Tuning a minibinder against a bacterial flavodoxin

The starting design is a 63-residue minibinder that meets its target with a helix, one strand and both ends of its chain. The target is a flavodoxin from Peptoniphilaceae.

Target sequence: MKKVNIIYWTGTGNTEIMANAMGKGAEGAGAEVKIIEVGQATEDDVKSVNNIAFGCPAMGAEELEETEMRPFMDKVNSLLAGKNVVIFGSYEWADGEWMRSWQDEIMATGCKLIADGFIAYDSPDEDAIDECESLGKDLANA

Starting binder: REWYPIEDAEINVNGELYVAETEVDDKGYMLLKMPGIPREVKKAFYEEMKEYAKKNKLKLIQQ

Co-folded model of the target and the binder:
Amino acid sequence: MKKVNIIYWTGTGNTEIMANAMGKGAEGAGAEVKIIEVGQATEDDVKSVNNIAFGCPAMGAEELEETEMRPFMDKVNSLLAGKNVVIFGSYEWADGEWMRSWQDEIMATGCKLIADGFIAYDSPDEDAIDECESLGKDLANA
Amino acid sequence: REWYPIEDAEINVNGELYVAETEVDDKGYMLLKMPGIPREVKKAFYEEMKEYAKKNKLKLIQQ
């Protein structure tokens, strides 16, 4: 059975909606899915799977969330080589800089990034939810 | 996470007055609630408010 872990940070719930949609897509493709808030995630949640997604909304300064997500990524980036990875997040006024920077960082780990980091404006609309589900399916089948 | 209101913020852009509610959480994050405000004005709101957030040791987030 394929396993997909989805590890995310959320402030007001928009990135959580994306994570849940992504999990639904991966389950629909037959994967065993675990959706974990980053504050509850461990290195073993990364080590134990080959297919993994990370989610974080834009912060005000267009960086990863600094108290939980940034330290977690610093800790687990060395575990990503050879894994299939998706990254995603919501935004309200970002120009995408946080996601482009994060994508460059993730690519440098030696992972296989399934698609360009996916961003959704504000509360994810039907098209954004469909794309999250599609990415979840692609990740499960990678 | 629970968000608590603080005072409203105001900005004038191109002769139009915009008002946003501001909220904070117990971890020092601050958000601007800007329903109905155009996206390009939201960025101007952020730029106006980031000095306020810095002075009060708050970190602005996007929703």
């Amino acid at each position: 059975m394929k396993k997909v872990n989805i590890i995310y940070w959320t402030g007001t719930g928009n990135t959580e909606i994306m994570a849940n949609a992504m999990g639904k897509g991966a389950e629909g493709a037959g994967a065993e899915v675990k959706i974990i808030e980053v504050g509850q995630a461990t290195e073993d949640d990364v080590k134990s799977v080959n297919n993994i997604a990370f989610g974080c909304p834009a912060m005000g300064a267009e960086e990863l969330e600094e108290t939980e997500m940034r330290p977690f990524m610093d800790k687990v980036n060395s575990l990503l080589a050879g894994k299939n990875v998706v990254i995603f997040g919501s935004y309200e006024w970002a120009d995408g800089e946080w996601m482009r920077s994060w994508q460059d960082e993730i690519m440098a780990t030696g992972c296989k990034l399934i698609a360009d980091g996916f961003i959704a404006y504000d509360s994810p609309d039907e098209d954004a939810i469909d794309e999250c589900e599609s990415l979840g399916k692609d990740l499960a089948n990678a | 996470r629970e968000w608590y209101p603080i005072e409203d913020a105001e900005i004038n852009v191109n002769g139009e007055l915009y008002v946003a509610e501001t909220e904070v959480d117990d971890k020092g994050y601050m958000l601007l609630k800007m329903p109905g405000i155009p996206r390009e004005v939201k960025k101007a709101f952020y730029e106006e408010m980031k000095e306020y957030a810095k002075k009060n040791k708050l970190k602005l987030i996007q929703q």

The binder's helix lies against the target's Glu92, Trp93 and Tyr121, and its C-terminal tail runs along the target loop around Met59. Binder Tyr29 also touches that loop, while the N-terminus rests near target Trp9, Gly11 and Thr12.

All structures and outcomes here come from computation, and none was measured in an experiment. Each step makes one or more substitutions in the reference, meaning the best binder design so far.

1. What is the expected outcome of M34N and I61W, given that binder Met34 rests on target Trp93 and binder Ile61 on target Met59? Probably diminished binding. The variant cannot be placed reliably on the target, so its contacts are unknown. Asparagine may be a poor partner for an aromatic ring, or tryptophan may crowd the tail, but the two effects cannot be separated.

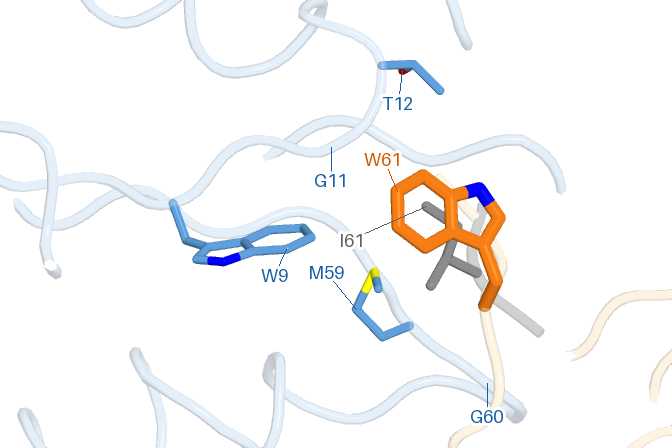
I61W, with the old side chain in gray, the new one in orange, and target residues including Trp9, Gly11 and Met59 in blue. In every panel, a dashed line is a polar contact in that particular model; only those that persist from model to model count as bonds in the text.

2. Binder Tyr29 lies against target Trp9 and Met59 and hydrogen-bonds to Glu65. Binder Leu31 grazes target Thr12, and binder Lys59 forms a salt bridge with target Glu66. Do Y29E, L31A and K59E leave the binder as good as the reference? No, it is predicted to bind far less well, and no trustworthy arrangement emerges. Repulsion is a plausible cause, since the new glutamates replace residues that faced target glutamates.

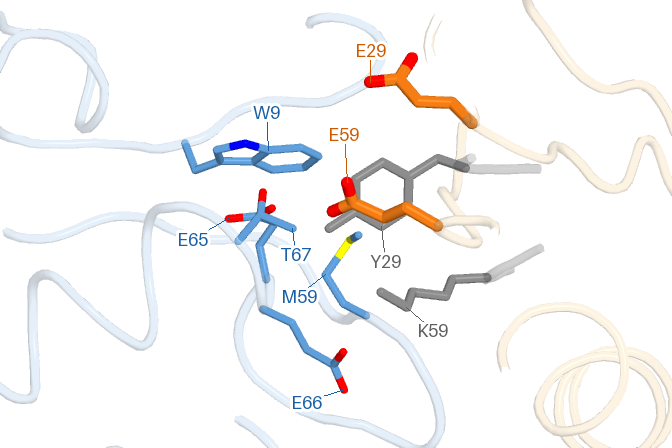
Y29E and K59E near target Trp9, Met59, Glu65 and Glu66.

3. In the binder's tail, Leu60 makes a backbone hydrogen bond with target Gly60, Ile61 touches target Met59, and Gln62 bonds to the target backbone at Met59 and from Glu92 to Ala94. Are L60H, I61Y and Q62G likely to make the binder stickier? No, it is predicted to be far less sticky, with no dependable binding position. Glycine cannot bridge the two target loops as glutamine does, though any of the substitutions could be responsible.

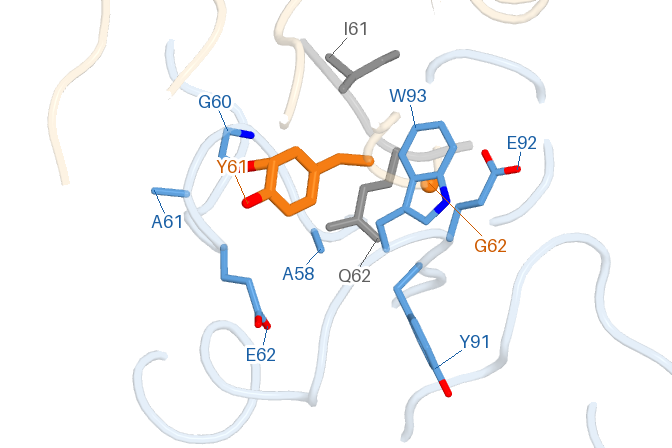
Q62G and I61Y near target Ala58, Gly60, Glu92 and Trp93.

4. Could E23Q, at a strand position with no lasting target contact, boost binding? Yes, predicted binding improves, and this design becomes the reference. The new Gln23 also stays clear of the target. Binder Gln63 gains a hydrogen bond to the backbone of target Tyr91, while the tail loses its backbone pairing with target Gly60 and Ala58. These shifts do not clearly explain the gain. Shedding a negative charge may simply suit an acidic target.

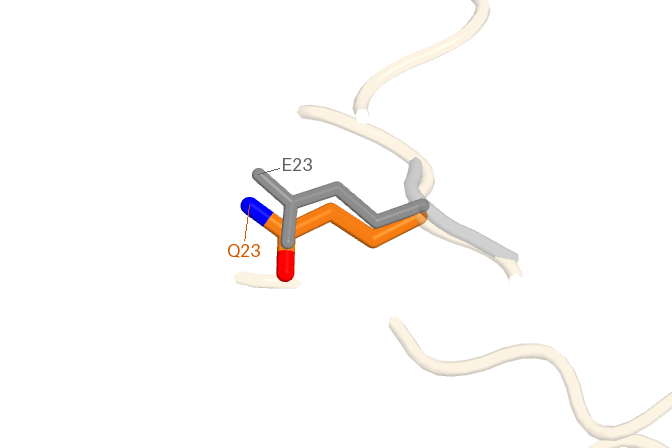
E23Q, with no target residue close enough to be drawn.

5. Binder Gln62 nestles against target Ala58 and Trp93 and still bonds to the backbone of both loops. If we introduce Q62T, should we expect an improvement? No, expect a decline. Thr62 only leans on target Glu92, and the binder's N-terminus loses contacts too. Threonine is polar, but it is probably too short to reach the backbone groups that glutamine's amide engages.

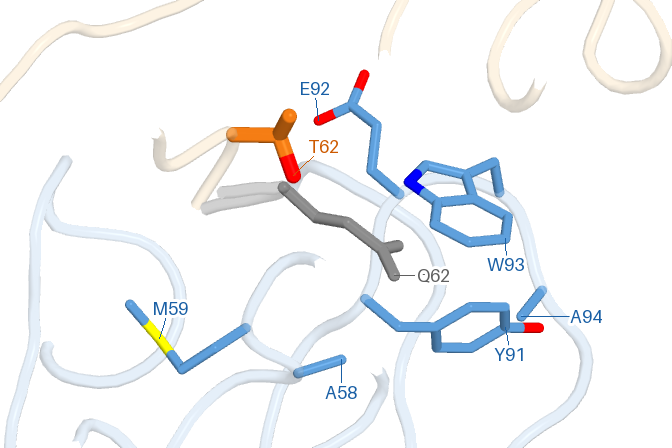
Q62T among target Ala58, Met59, Glu92, Trp93 and Ala94.

6. What's the verdict on A44L, at a helix position that makes no steady contact with the target? No real change is predicted, so the reference keeps its alanine. Leu44 does not engage the target either, and the tail merely trades some contacts for others. Extra hydrophobic surface presumably offers little when it has nothing to rest on.

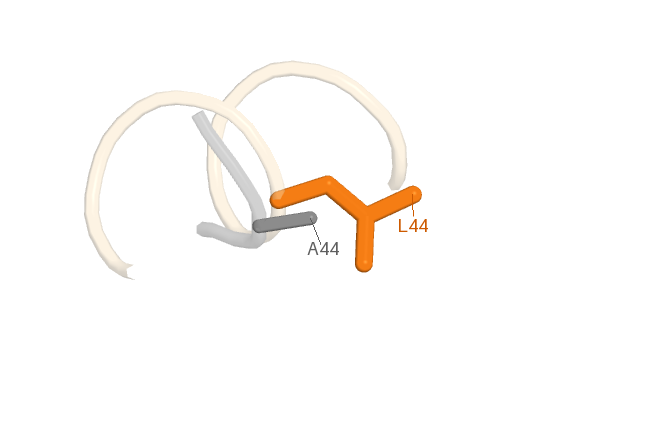
A44L, with no target residue near enough to show.

7. Binder Trp3 touches target Gly11 and bonds to its backbone, while binder Lys50, on the helix, has no stable target partner. What outcome should we expect from W3F and K50I? Greatly improved predicted binding, and both substitutions are carried forward. Phe3 lets go of the target, but Ile50 settles against target Gly60, Ala61 and Trp93. Binder Arg39 and Tyr46 also switch their hydrogen bonds to target Tyr91 and Glu92, respectively. Covering a nonpolar patch with isoleucine looks useful, although this step alone cannot divide the credit.

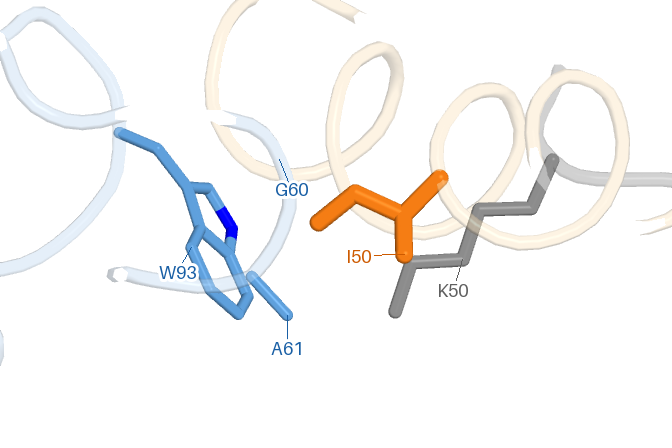
K50I beside target Gly60, Ala61 and Trp93.

8. Binder Tyr29 now bonds to target Glu65 and Thr67, binder Leu60 again pairs with target Gly60, and binder Gln63 touches target Thr12. With Y29N, L60I and Q63F, does the binder match the reference? No, its computed binding is far weaker. Its position is too uncertain for contacts to explain why. A bulky ring at the tail's tip or a beta-branched residue in the paired backbone might disturb the fit.

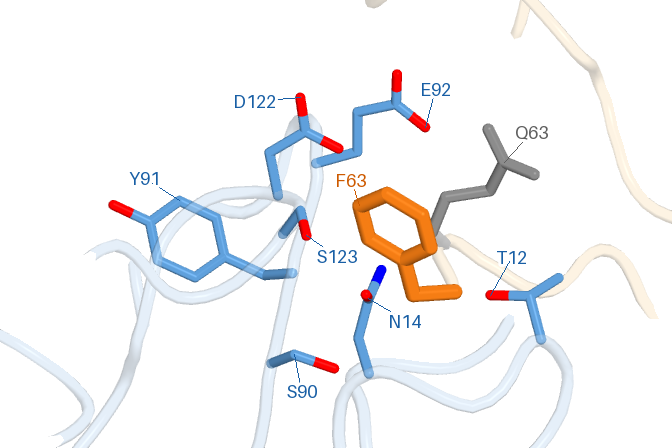
Q63F near target Thr12, Asn14, Glu92 and Asp122.

9. Binder Lys59 lies against target Glu66 and Thr67. Is K59L likely to make the binder stickier? No, it is expected to be much less sticky. Leu59 keeps only the Glu66 contact, and binder Tyr29 slips off target Met59. Although the reference shows no salt bridge here, a long, positive side chain probably suits this acidic stretch better than a hydrophobic one.

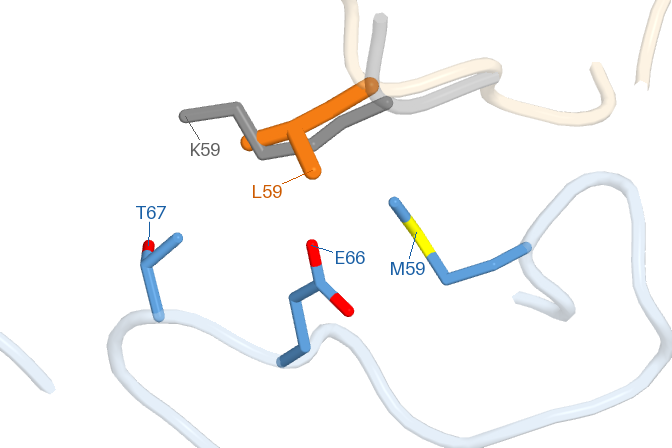
K59L beside target Met59, Glu66 and Thr67.

10. Binder Thr22 and Ile37 have no persistent target contacts, and binder Leu31 only brushes target Thr12. Could T22I, L31V and I37F boost binding? Yes, a gain is predicted, and all three join the reference. Val31 still just brushes the same threonine, while Ile22 and Phe37 remain off the interface, so the contacts do not explain the result. Better packing within the binder is one possibility.

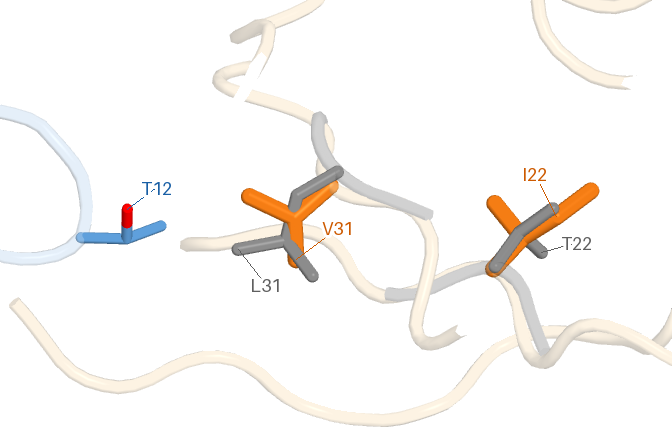
L31V and T22I, shown with target Thr12.

11. Binder Lys43 rests on target Trp93, and binder Leu60 both touches and backbone-bonds to target Gly60. Should we expect K43V and L60Y to improve the design? No, expect a steep decline. Both new residues keep those partners, but binder Ile50 loses touch with target Trp93. Valine, which favors helices less than lysine does, might shift the helix, or the larger tyrosine might displace its neighbors. Neither is tested alone.

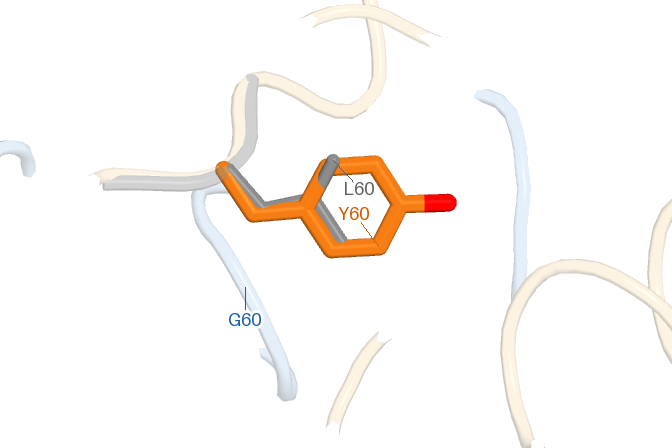
L60Y next to target Gly60.

12. Binder Ile50 covers target Gly60, Ala61 and Trp93, while binder Lys59 meets target Glu66 and Thr67. What's the verdict on I50Q with K59L? Unfavorable, with much weaker predicted binding. Gln50 bonds to the backbone of target Gly60 and touches Ala61 but leaves Trp93, and Leu59 again loses target Thr67. K59L was already very costly by itself in step 9, so we can say only that glutamine's new hydrogen bond does not rescue it.

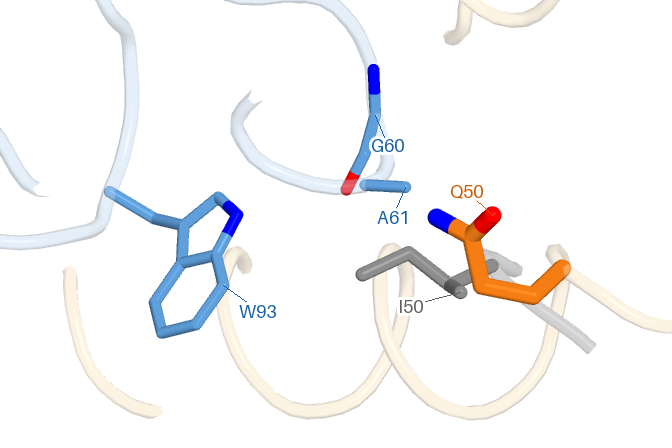
I50Q beside target Gly60, Ala61 and Trp93.

13. What is the expected outcome of I50H alone, replacing the isoleucine that sits on target Gly60, Ala61 and Trp93? Sharply diminished binding is predicted. His50 only skims the glycine and alanine and misses the tryptophan. Its flat, polar ring probably cannot fill this site the way a branched hydrocarbon does.

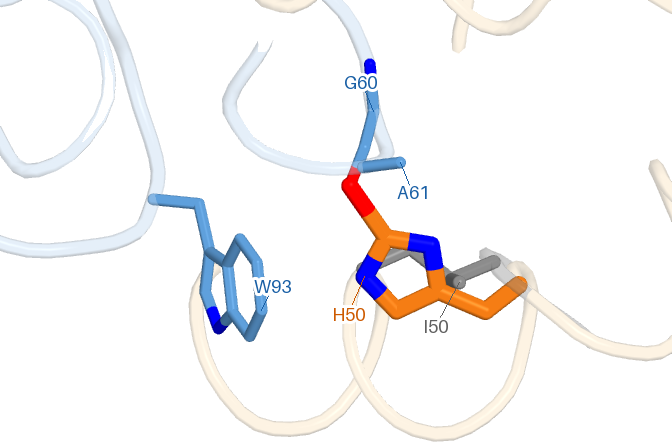
I50H with target Gly60, Ala61 and Trp93.

14. Binder Ile61 now contacts target Trp9, Gly11 and Met59, and binder Gln63 touches target Thr12. With I61A and Q63G, does the design bind as well as the reference? No, it is modelled to bind less well. Ala61 loses target Gly11, while the backbone of Gly63 gains hydrogen bonds to target Thr10 and the stretch from Thr12 to Thr15. Some packing against target Gly60 and Glu92 also disappears. The new bonds apparently do not repay the lost packing or glycine's added flexibility.

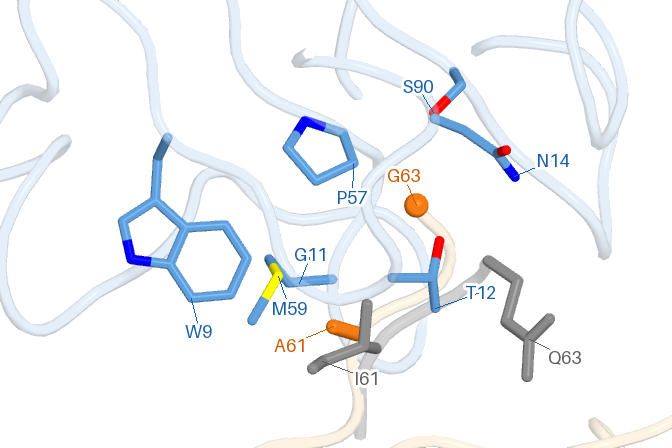
Q63G and I61A near target Trp9, Gly11, Thr12, Asn14 and Met59.

15. Is I50K, which puts the original lysine back where isoleucine meets target Gly60, Ala61 and Trp93, likely to make the binder stickier? No, it is predicted to be less sticky. Lys50 hardly reaches the glycine and alanine and makes no contact with the tryptophan. This isolated reversal suggests that isoleucine supplied at least part of the gain in step 7. It also fits the other variants here, as none of the polar side chains keeps contact with target Trp93.

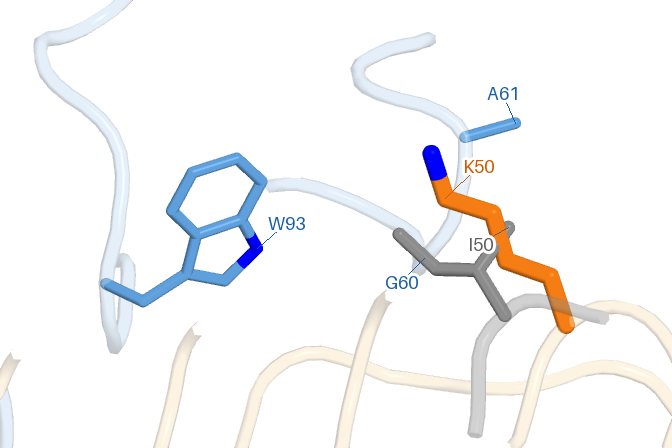
I50K near target Gly60, Ala61 and Trp93.

16. Binder Arg39 hydrogen-bonds to target Tyr91 and lies against target Tyr121. Could R39F boost binding? No, it is expected to reduce it. Phe39 touches target Trp93 as well as Tyr121, but the hydrogen bond is gone, and binder Ile50 loses target Ala61 and Trp93. The new aromatic contact seems to be worth less than those it costs.

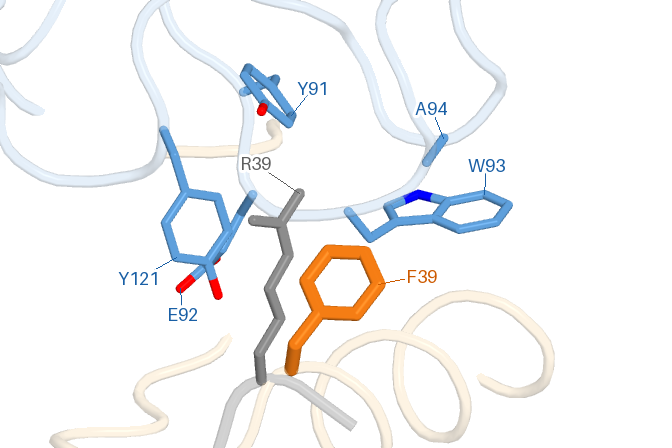
R39F among target Tyr91, Trp93 and Tyr121.

17. If we instead introduce R39M, replacing the same arginine at target Tyr91 and Tyr121 with a flexible, uncharged chain, should we expect an improvement? No, expect a decline. Met39 also rests on target Trp93 and Tyr121 without the hydrogen bond, and binder Ile50 again parts from that tryptophan. Since two differently shaped hydrophobic residues fare alike, arginine's hydrogen bonding or positive charge probably matters.

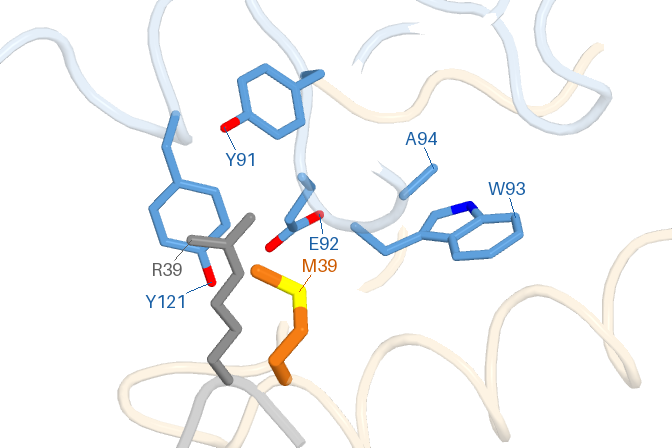
R39M among target Tyr91, Trp93 and Tyr121.

18. Binder Tyr29 lies on target Trp9 and Met59 and bonds to Glu65 and Thr67. In the binder's tail, Ile61 meets target Trp9, Gly11 and Met59, and Gln63 meets target Thr12. What's the verdict on Y29T, I61L and Q63N? No real change in predicted binding, so the reference stands. Thr29 keeps only a glancing contact with target Trp9. Leu61, however, adds target Thr12 and Pro57, Asn63 bonds to target Thr12, Asn14 and Asp122, and binder Phe3 reaches target Gly11 and Thr12. These gains may offset the loss of the tyrosine.

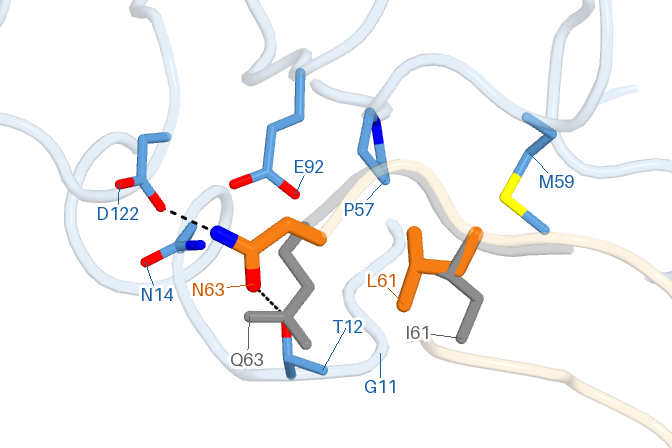
Q63N and I61L near target Thr12, Asn14, Pro57 and Asp122.

The best design overall is the one from step 10, which carries W3F, T22I, E23Q, L31V, I37F and K50I. It is predicted to bind far better than the starting design, and its interface is modelled with confidence.

Final binder: REFYPIEDAEINVNGELYVAEIQVDDKGYMVLKMPGFPREVKKAFYEEMIEYAKKNKLKLIQQ

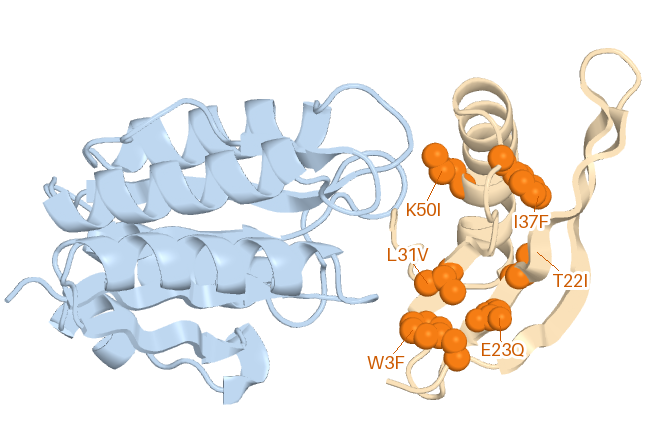
The whole final complex, with the target in pale blue, the binder in pale orange and the side chains that differ from the start as orange spheres.

The predictions favor a binder that surrounds target Trp93 and holds the neighboring loop around Gly60. On the binder's helix, position 50 does best with hydrophobic isoleucine, ahead of histidine or lysine, and position 39 with hydrogen-bonding arginine, ahead of phenylalanine or methionine. In the tail, the predictions favor positively charged Lys59 beside target Glu66, and Gln62, whose amide reaches the backbone of both target loops. Binder Lys42, Lys43, Tyr46 and Leu60 also support the modelled interface, though none is tested alone.

Binder positions 29, 61 and 63 allow some joint variation, with a medium-sized aliphatic residue looking safest at 61. Positions off the interface deserve attention too, as E23Q shows. The predictions argue against shortening binder Gln62, making position 50 polar, or giving up the positive side chains at 39 and 59. On the weaker evidence of combined substitutions, they also discourage aromatic residues in the tail and negative charges facing the target's Glu65 and Glu66.